# Side-chain swaps in a minibinder against Mediator subunit 20

The surface covered by this 93-residue helical minibinder belongs to Mediator of RNA polymerase II transcription subunit 20 from *Macaca fascicularis*. There, a helix and neighbouring strands present phenylalanines and leucines, bordered by charged side chains.

Target sequence: MGVTCVSQIPVAEGKSVQQTVELLTRKLEMLGAEKQGTFCVDCETYHTAASTLGSQGQTGKLMYVMHNSEYPLSCFALFENGPCLIADTNFDVLMVKLKGFFQSAKASKIETRGTRYQYCDFLVKVGTVTMGPSARGISVEVEYGPCVVASDCWSLLLEFLQSFLGSHTPGAPAVFGNRHDAVYGPADTMVQYMELFNKIRKQQQVPVAGIR

Starting binder: GFLAMFEALSRFLEHYYTISKKQEVPVEQIKIKVRVVLEMMIDNEEQMENLYNKLANVLDDFEKSGEPVTEENIQKLKKKFEPLVKEYFRKNN

Folding the sequences together gives this model.
Amino acid sequence: MGVTCVSQIPVAEGKSVQQTVELLTRKLEMLGAEKQGTFCVDCETYHTAASTLGSQGQTGKLMYVMHNSEYPLSCFALFENGPCLIADTNFDVLMVKLKGFFQSAKASKIETRGTRYQYCDFLVKVGTVTMGPSARGISVEVEYGPCVVASDCWSLLLEFLQSFLGSHTPGAPAVFGNRHDAVYGPADTMVQYMELFNKIRKQQQVPVAGIR
Amino acid sequence: GFLAMFEALSRFLEHYYTISKKQEVPVEQIKIKVRVVLEMMIDNEEQMENLYNKLANVLDDFEKSGEPVTEENIQKLKKKFEPLVKEYFRKNN
């Protein structure tokens, strides 16, 4: 596992989501990247049972249950302003047993799905973000495989991102600044996807109850 | 309250029993699931961590004992959890 940067790429002006993804994939092919299968990341949102604020508007803790095809033996439970916990595949069974102690948020399940490309030590994942049948945006994940500490490789990641994304190059992910010399892991990538999905939800419509 | 949290933890312990019949389950994975239940039901992080540590210690002692995950031993775990959950509600209400 390596250090990743997950970012949203805007739909090109006058283009569809699909056309913009095609532009990105052609650019990867021109760089010499090789297609290496597909990927999927998904997220479902729940209201937790805990609430210390019985006030208007959902100000309590949200829980995100996420899956990533890169980690097929893991299920990720992320808590708003809390930890990302990495559980086994039996976690989904536990969620069924705990039905009634939380409820699905009104928002639809959101996912990103697309194609993996290898270029040197970089693995690039270009995905279409969907909510139900609708394409809602574009995700790009770039992983630098040889490194496990973000500060050791961010400049190299940024150089590649600039060559690939140009004017759409993202800044350093927020997760990098929280624990400067900490080992980067799958949980950090899942936090980046959670934030991307929430950003896309906010951009597409009035916030759904319990999602900010 | 107490009854809701103890019911949730009881359902978790029944889950632990059920999955242990099908495969070996590391105690660390069981502790993660206890953490989820508590994160789901307790907003105050310090109070949540305090209860979690006590319940996690019960699970660690169970693993160290080498006793199998049986229905009888799950009931014993429930009986060890119950006073810890009651104490939490007494101290924080």
């Amino acid at each position: 596992m390596g250090v990743t940067c997950v970012s949203q790429i805007p739909v090109a002006e006058g283009k569809s989501v699909q056309q913009t993804v095609e532009l990105l994939t052609r650019k990867l092919e021109m760089l010499g990247a090789e297609k290496q299968g597909t990927f999927c990341v998904d997220c479902e949102t729940y209201h937790t049972a805990a609430s210390t604020l019985g006030s208007q508007g959902q100000t309590g803790k949200l829980m995100y249950v996420m899956h990533n095809s890169e980690y097929p033996l893991s299920c990720f439970a992320l808590f708003e302003n809390g930890p990302c916990l990495i559980a086994d595949t039996n976690f989904d069974v536990l969620m069924v047993k705990l039905k009634g102690f939380f409820q699905s948020a009104k928002a639809s399940k959101i996912e990103t799905r697309g194609t993996r490309y290898q270029y040197c030590d970089f693995l690039v994942k270009v995905g279409t973000v969907t909510m139900g049948p609708s394409a809602r945006g574009i995700s790009v994940e770039v992983e630098y495989g040889p490194c496990v500490v973000a500060s050791d490789c961010w400049s190299l990641l940024l150089e590649f991102l600039q060559s690939f994304l140009g004017s759409h190059t993202p800044g350093a992910p927020a997760v990098f600044g929280n624990r400067h010399d900490a080992v980067y892991g799958p949980a950090d990538t899942m936090v980046q996807y959670m934030e991307l999905f929430n950003k896309i939800r906010k951009q597409q419509q009035v916030p759904v109850a319990g999602i900010r | 309250g107490f009854l809701a949290m103890f019911e949730a933890l009881s359902r978790f312990l029944e889950h632990y029993y059920t999955i242990s019949k099908k495969q070996e389950v590391p105690v660390e994975q069981i502790k993660i699931k206890v953490r989820v239940v508590l994160e789901m039901m307790i907003d105050n992080e310090e109070q949540m961590e305090n209860l979690y540590n006590k319940l996690a210690n019960v699970l660690d002692d169970f693993e160290k004992s080498g006793e199998p995950v049986t229905e009888e031993n799950i009931q014993k775990l429930k009986k060890k959890f119950e006073p810890l959950v009651k104490e939490y509600f007494r101290k924080n209400n």

The binder's first helix lay along the target helix from N90 to F101, while its second crossed the target's strands around F79 and L85. All structures and binding outcomes here were predicted by a model, and none was measured. Each mutant was made from the running best and compared with it.

## R11I and I32V

This mutant ranked slightly higher than the start, and both swaps were kept. In the first helix, R11 had hydrogen-bonded to the backbone of target K97 and K99; isoleucine instead rested against K97 and L98 while retaining F101. In the second helix, the smaller V32 kept target A87 but lost I86. Nonpolar packing at position 11 may explain the gain, though neither swap was isolated.

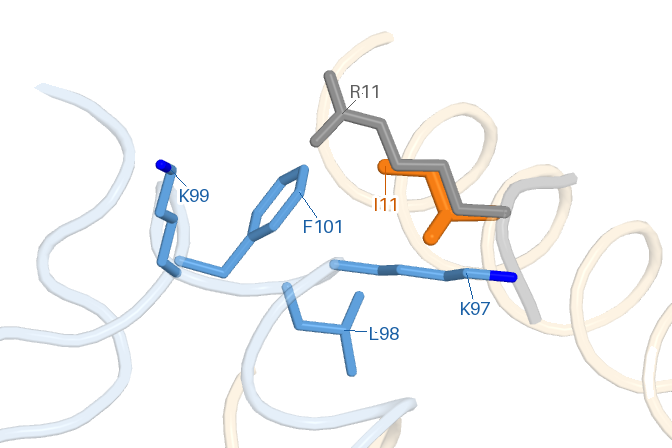
R11I beside target K97, L98, K99 and F101, with the old side chain gray, the new one orange and target residues blue. Dashes in these pictures mark polar contacts in a single prediction; the discussion ignores those that don't recur across predictions.

## G1N and E67G

The pair scored far below the running best and was discarded. Binder position 1 went from grazing target T52 to grazing F101, and loop position 67 had no lasting contact either way. Yet the pose shifted, separating binder E7 and A8 from F101. The swapped residues' own contacts do not explain the fall.

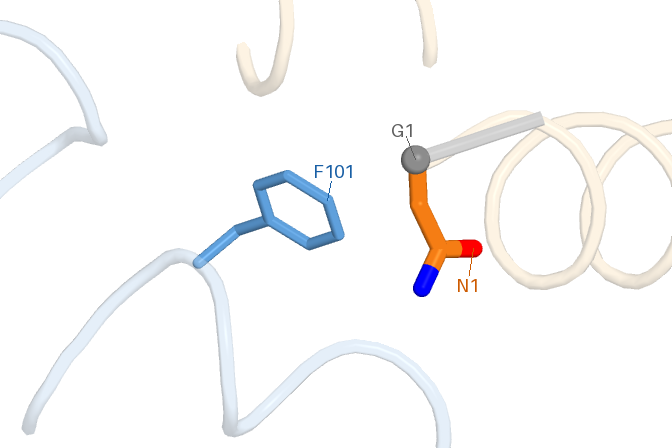
G1N near target F101, with the old binder overlaid on the new pose.

## F12Q and M40F

These swaps were predicted to weaken binding and were dropped. Binder M40 sat among target T48, M63, F79 and F102; phenylalanine kept those neighbours and added H47 and K61, but lost a backbone hydrogen bond to A49. In the first helix, Q12 brought a polar amide against target L94. Either a rigid ring or a poorly accommodated amide could have been responsible.

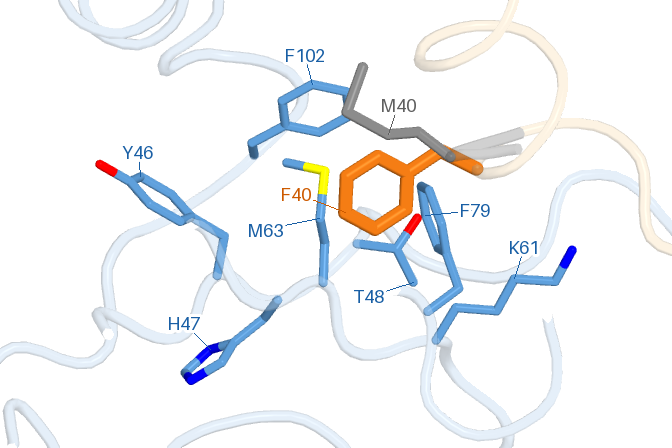
M40F among target H47, T48, K61, M63, F79 and F102.

## H15N and E39F

The mutant ranked lower, leaving the running best unchanged. In the first helix, N15 gained a hydrogen bond to target N90 but lost V93. In the second, F39 preserved glutamate's packing against target F79 and P83 but could not form its salt bridge with K61. That missing charge pair is a plausible cause, although N15 may have contributed.

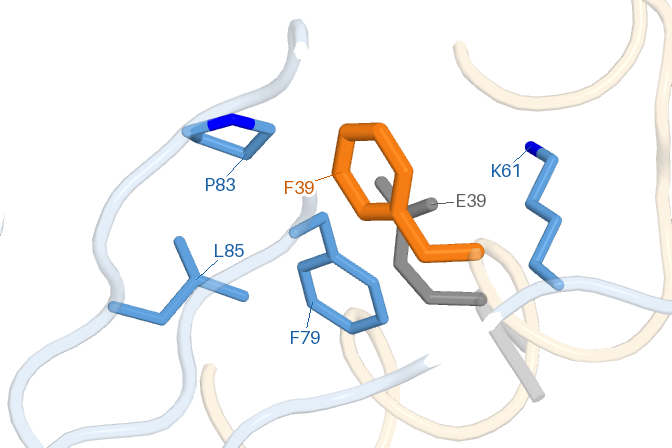
E39F beside target K61, F79, P83 and L85.

## T18E and V32I

This combination scored above the running best and replaced it. Binder T18 had only brushed target K97, whereas the longer, negative glutamate formed a salt bridge with it. Position 32 regained its original isoleucine, still against target A87. The benefit could have come from the charge, the added nonpolar bulk or both.

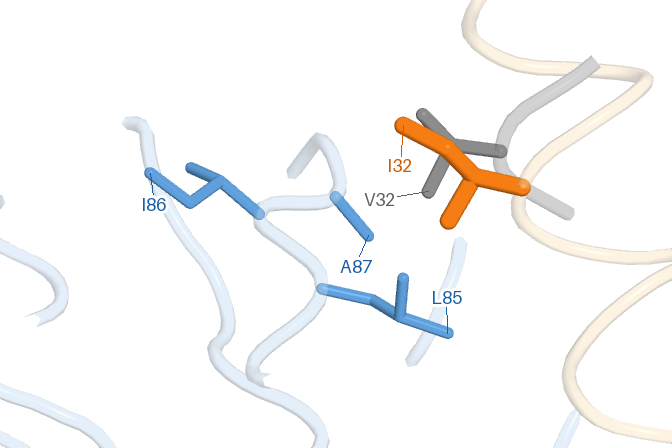
V32I beside target L85, I86 and A87.

## E7Q

The swap ranked about level with the running best and was not kept. Both glutamate and glutamine leaned from the first helix onto target F101, suggesting that this contact did not depend on charge.

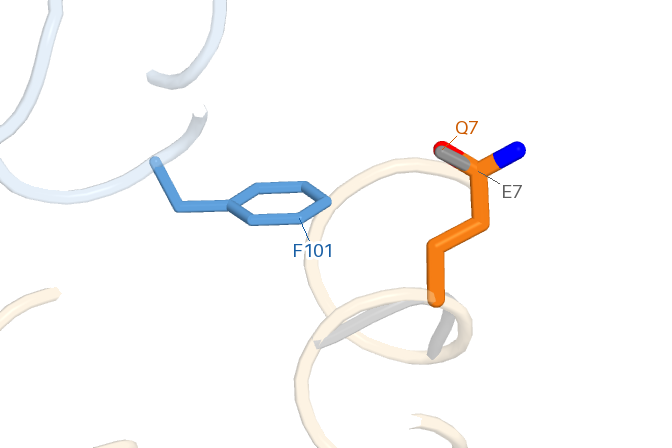
E7Q beside target F101.

## R35W

Tryptophan made the design slightly more likely to bind, by the model, and was carried forward. From the second helix, arginine had lain against target L85; the indole covered both L85 and P83. A broad ring probably suited this nonpolar strand surface better than a flexible, charged chain.

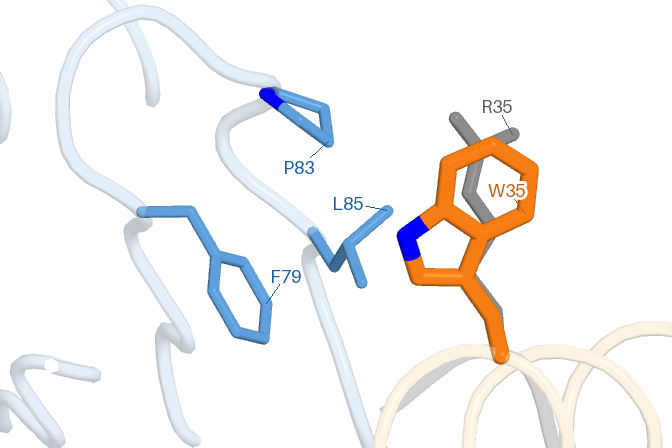
R35W beside target F79, P83 and L85.

## E18W

Predicted binding was essentially unchanged, so E18 stayed. Tryptophan exchanged the salt bridge to target K97 for packing against V93. Either the two interactions were of similar worth, or this first-helix position contributed little.

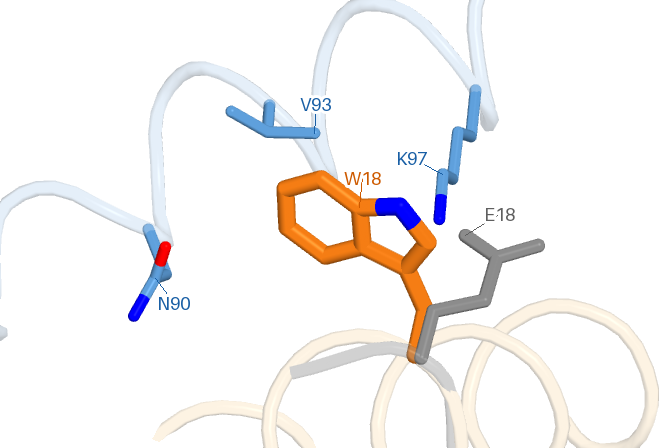
E18W near target N90, V93 and K97.

## H15F and Q29N

Together these swaps scored below the running best and were set aside. Binder F15 kept histidine's neighbours and added target K97. In the second helix, Q29 had hydrogen-bonded to the backbone of target I86 and D88, but asparagine, one methylene shorter, scarcely reached D88. The lost reach seems the likelier cause.

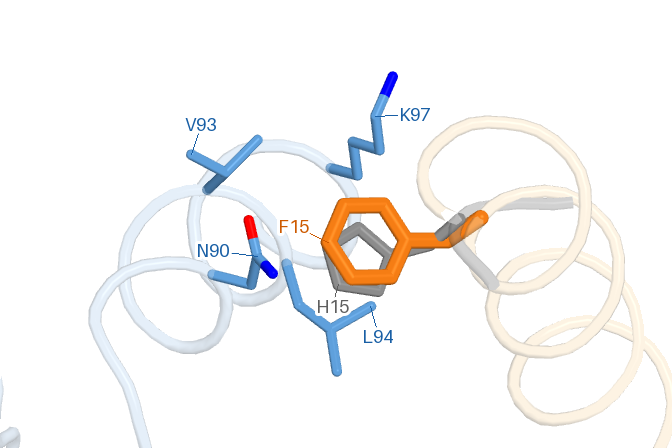
H15F beside target N90, V93, L94 and K97.

## M41I and I42W

This mutant ranked far lower and was rejected. At the end of the second helix, M41 had touched target T52, F101 and F102; the branched isoleucine retained only F101. In the following loop, W42 lost the backbone hydrogen bond to target K61 and found no stable partner. Either swap may have disturbed the fit of this junction.

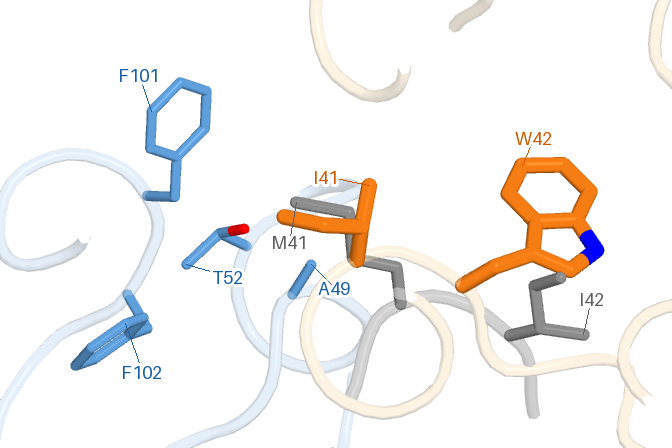
M41I and I42W near target A49, T52, F101 and F102.

## F12V

Valine was predicted to strengthen binding and joined the running best. Like phenylalanine, it packed from the first helix against target L94, while other contacts disappeared, including the salt bridge from binder E18 to target K97. The contacts do not explain the gain; perhaps the smaller side chain let the helix settle more comfortably.

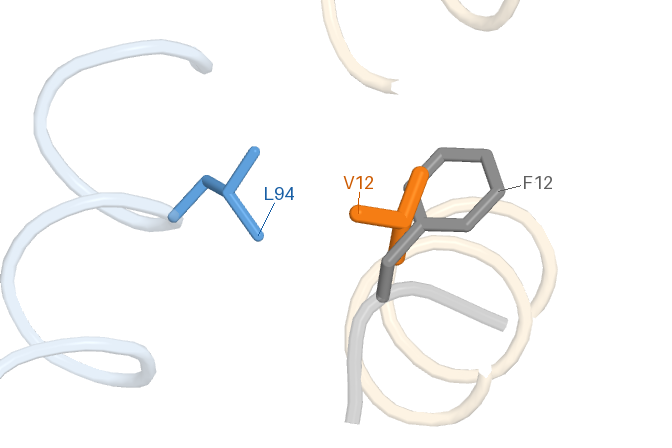
F12V beside target L94.

## H15F and P83K

The pair scored about the same as the running best, and neither swap was retained. Binder F15 added target V93 and K97 to histidine's N90 and L94. The binder's own position 83, in its fourth helix, made no lasting target contact. Tolerance of F15 here pointed further toward Q29N as the earlier liability.

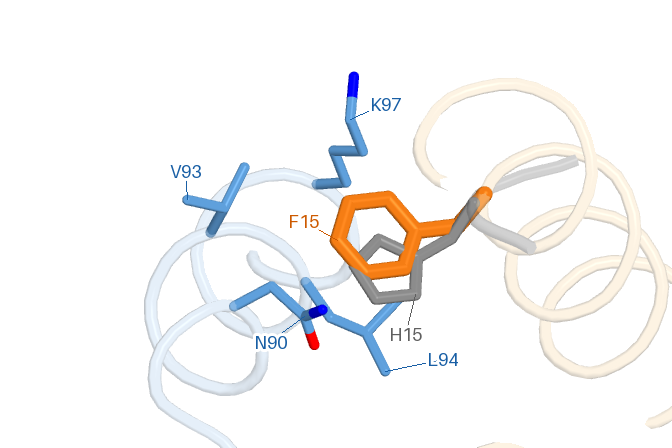
H15F among target N90, V93, L94 and K97.

## A8M and E18F

By the model, this mutant was about as likely to bind as the running best, which stood. Binder A8 had touched target F101, and methionine extended to L98 and F102 as well. F18, like glutamate before it, only skimmed target K97. Losses elsewhere, including binder M41's contact with F101, may have offset the extra packing.

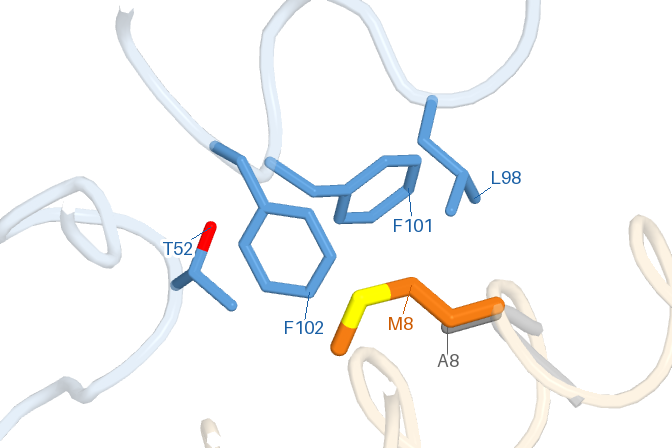
A8M near target T52, L98, F101 and F102.

## A8F and I42W

These swaps were predicted to weaken binding greatly and were dropped. Binder F8 added target F102 to alanine's F101 contact, but binder E7 lost F101 and I11 lost L98. W42 kept the backbone hydrogen bond to target K61 this time. Both mutants carrying I42W fell sharply, which casts suspicion on its bulk, although it was never tested alone.

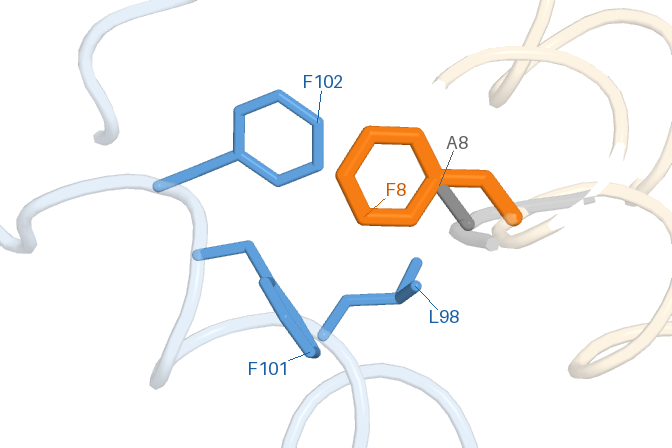
A8F beside target L98, F101 and F102.

## The design with R11I, F12V, T18E and R35W

The best design overall carried these four swaps and ranked far higher than the start, with a confidently predicted interface.

Final binder: GFLAMFEALSIVLEHYYEISKKQEVPVEQIKIKVWVVLEMMIDNEEQMENLYNKLANVLDDFEKSGEPVTEENIQKLKKKFEPLVKEYFRKNN

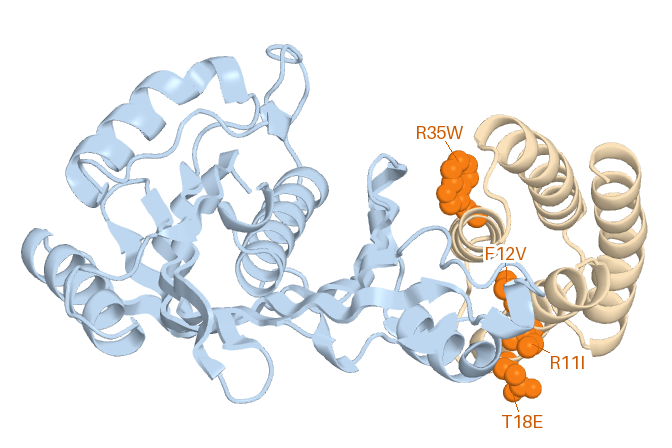
The final complex, with the target pale blue, the binder pale orange and side chains that differ from the start as orange spheres.

## What this target wants from a binder

Along the binder's first helix, the predictions favored modest aliphatic side chains: valine at 12 against target L94 and, less certainly, isoleucine at 11 against L98 and F101. Binder position 7 tolerated glutamine, and 15 and 18 accepted aromatic rings without gain.

Along the second helix, they slightly favored tryptophan at 35 over target P83 and L85. Paired swaps also suggested keeping a long amide at binder position 29 for the target backbone at D88, an acid at 39 for target K61, and flexible methionines at 40 and 41 among the target's phenylalanines.

The predictions argued against tryptophan at binder position 42 and against combining G1N with E67G. Larger side chains often touched more of the target without ranking higher, so added contact alone was a poor guide.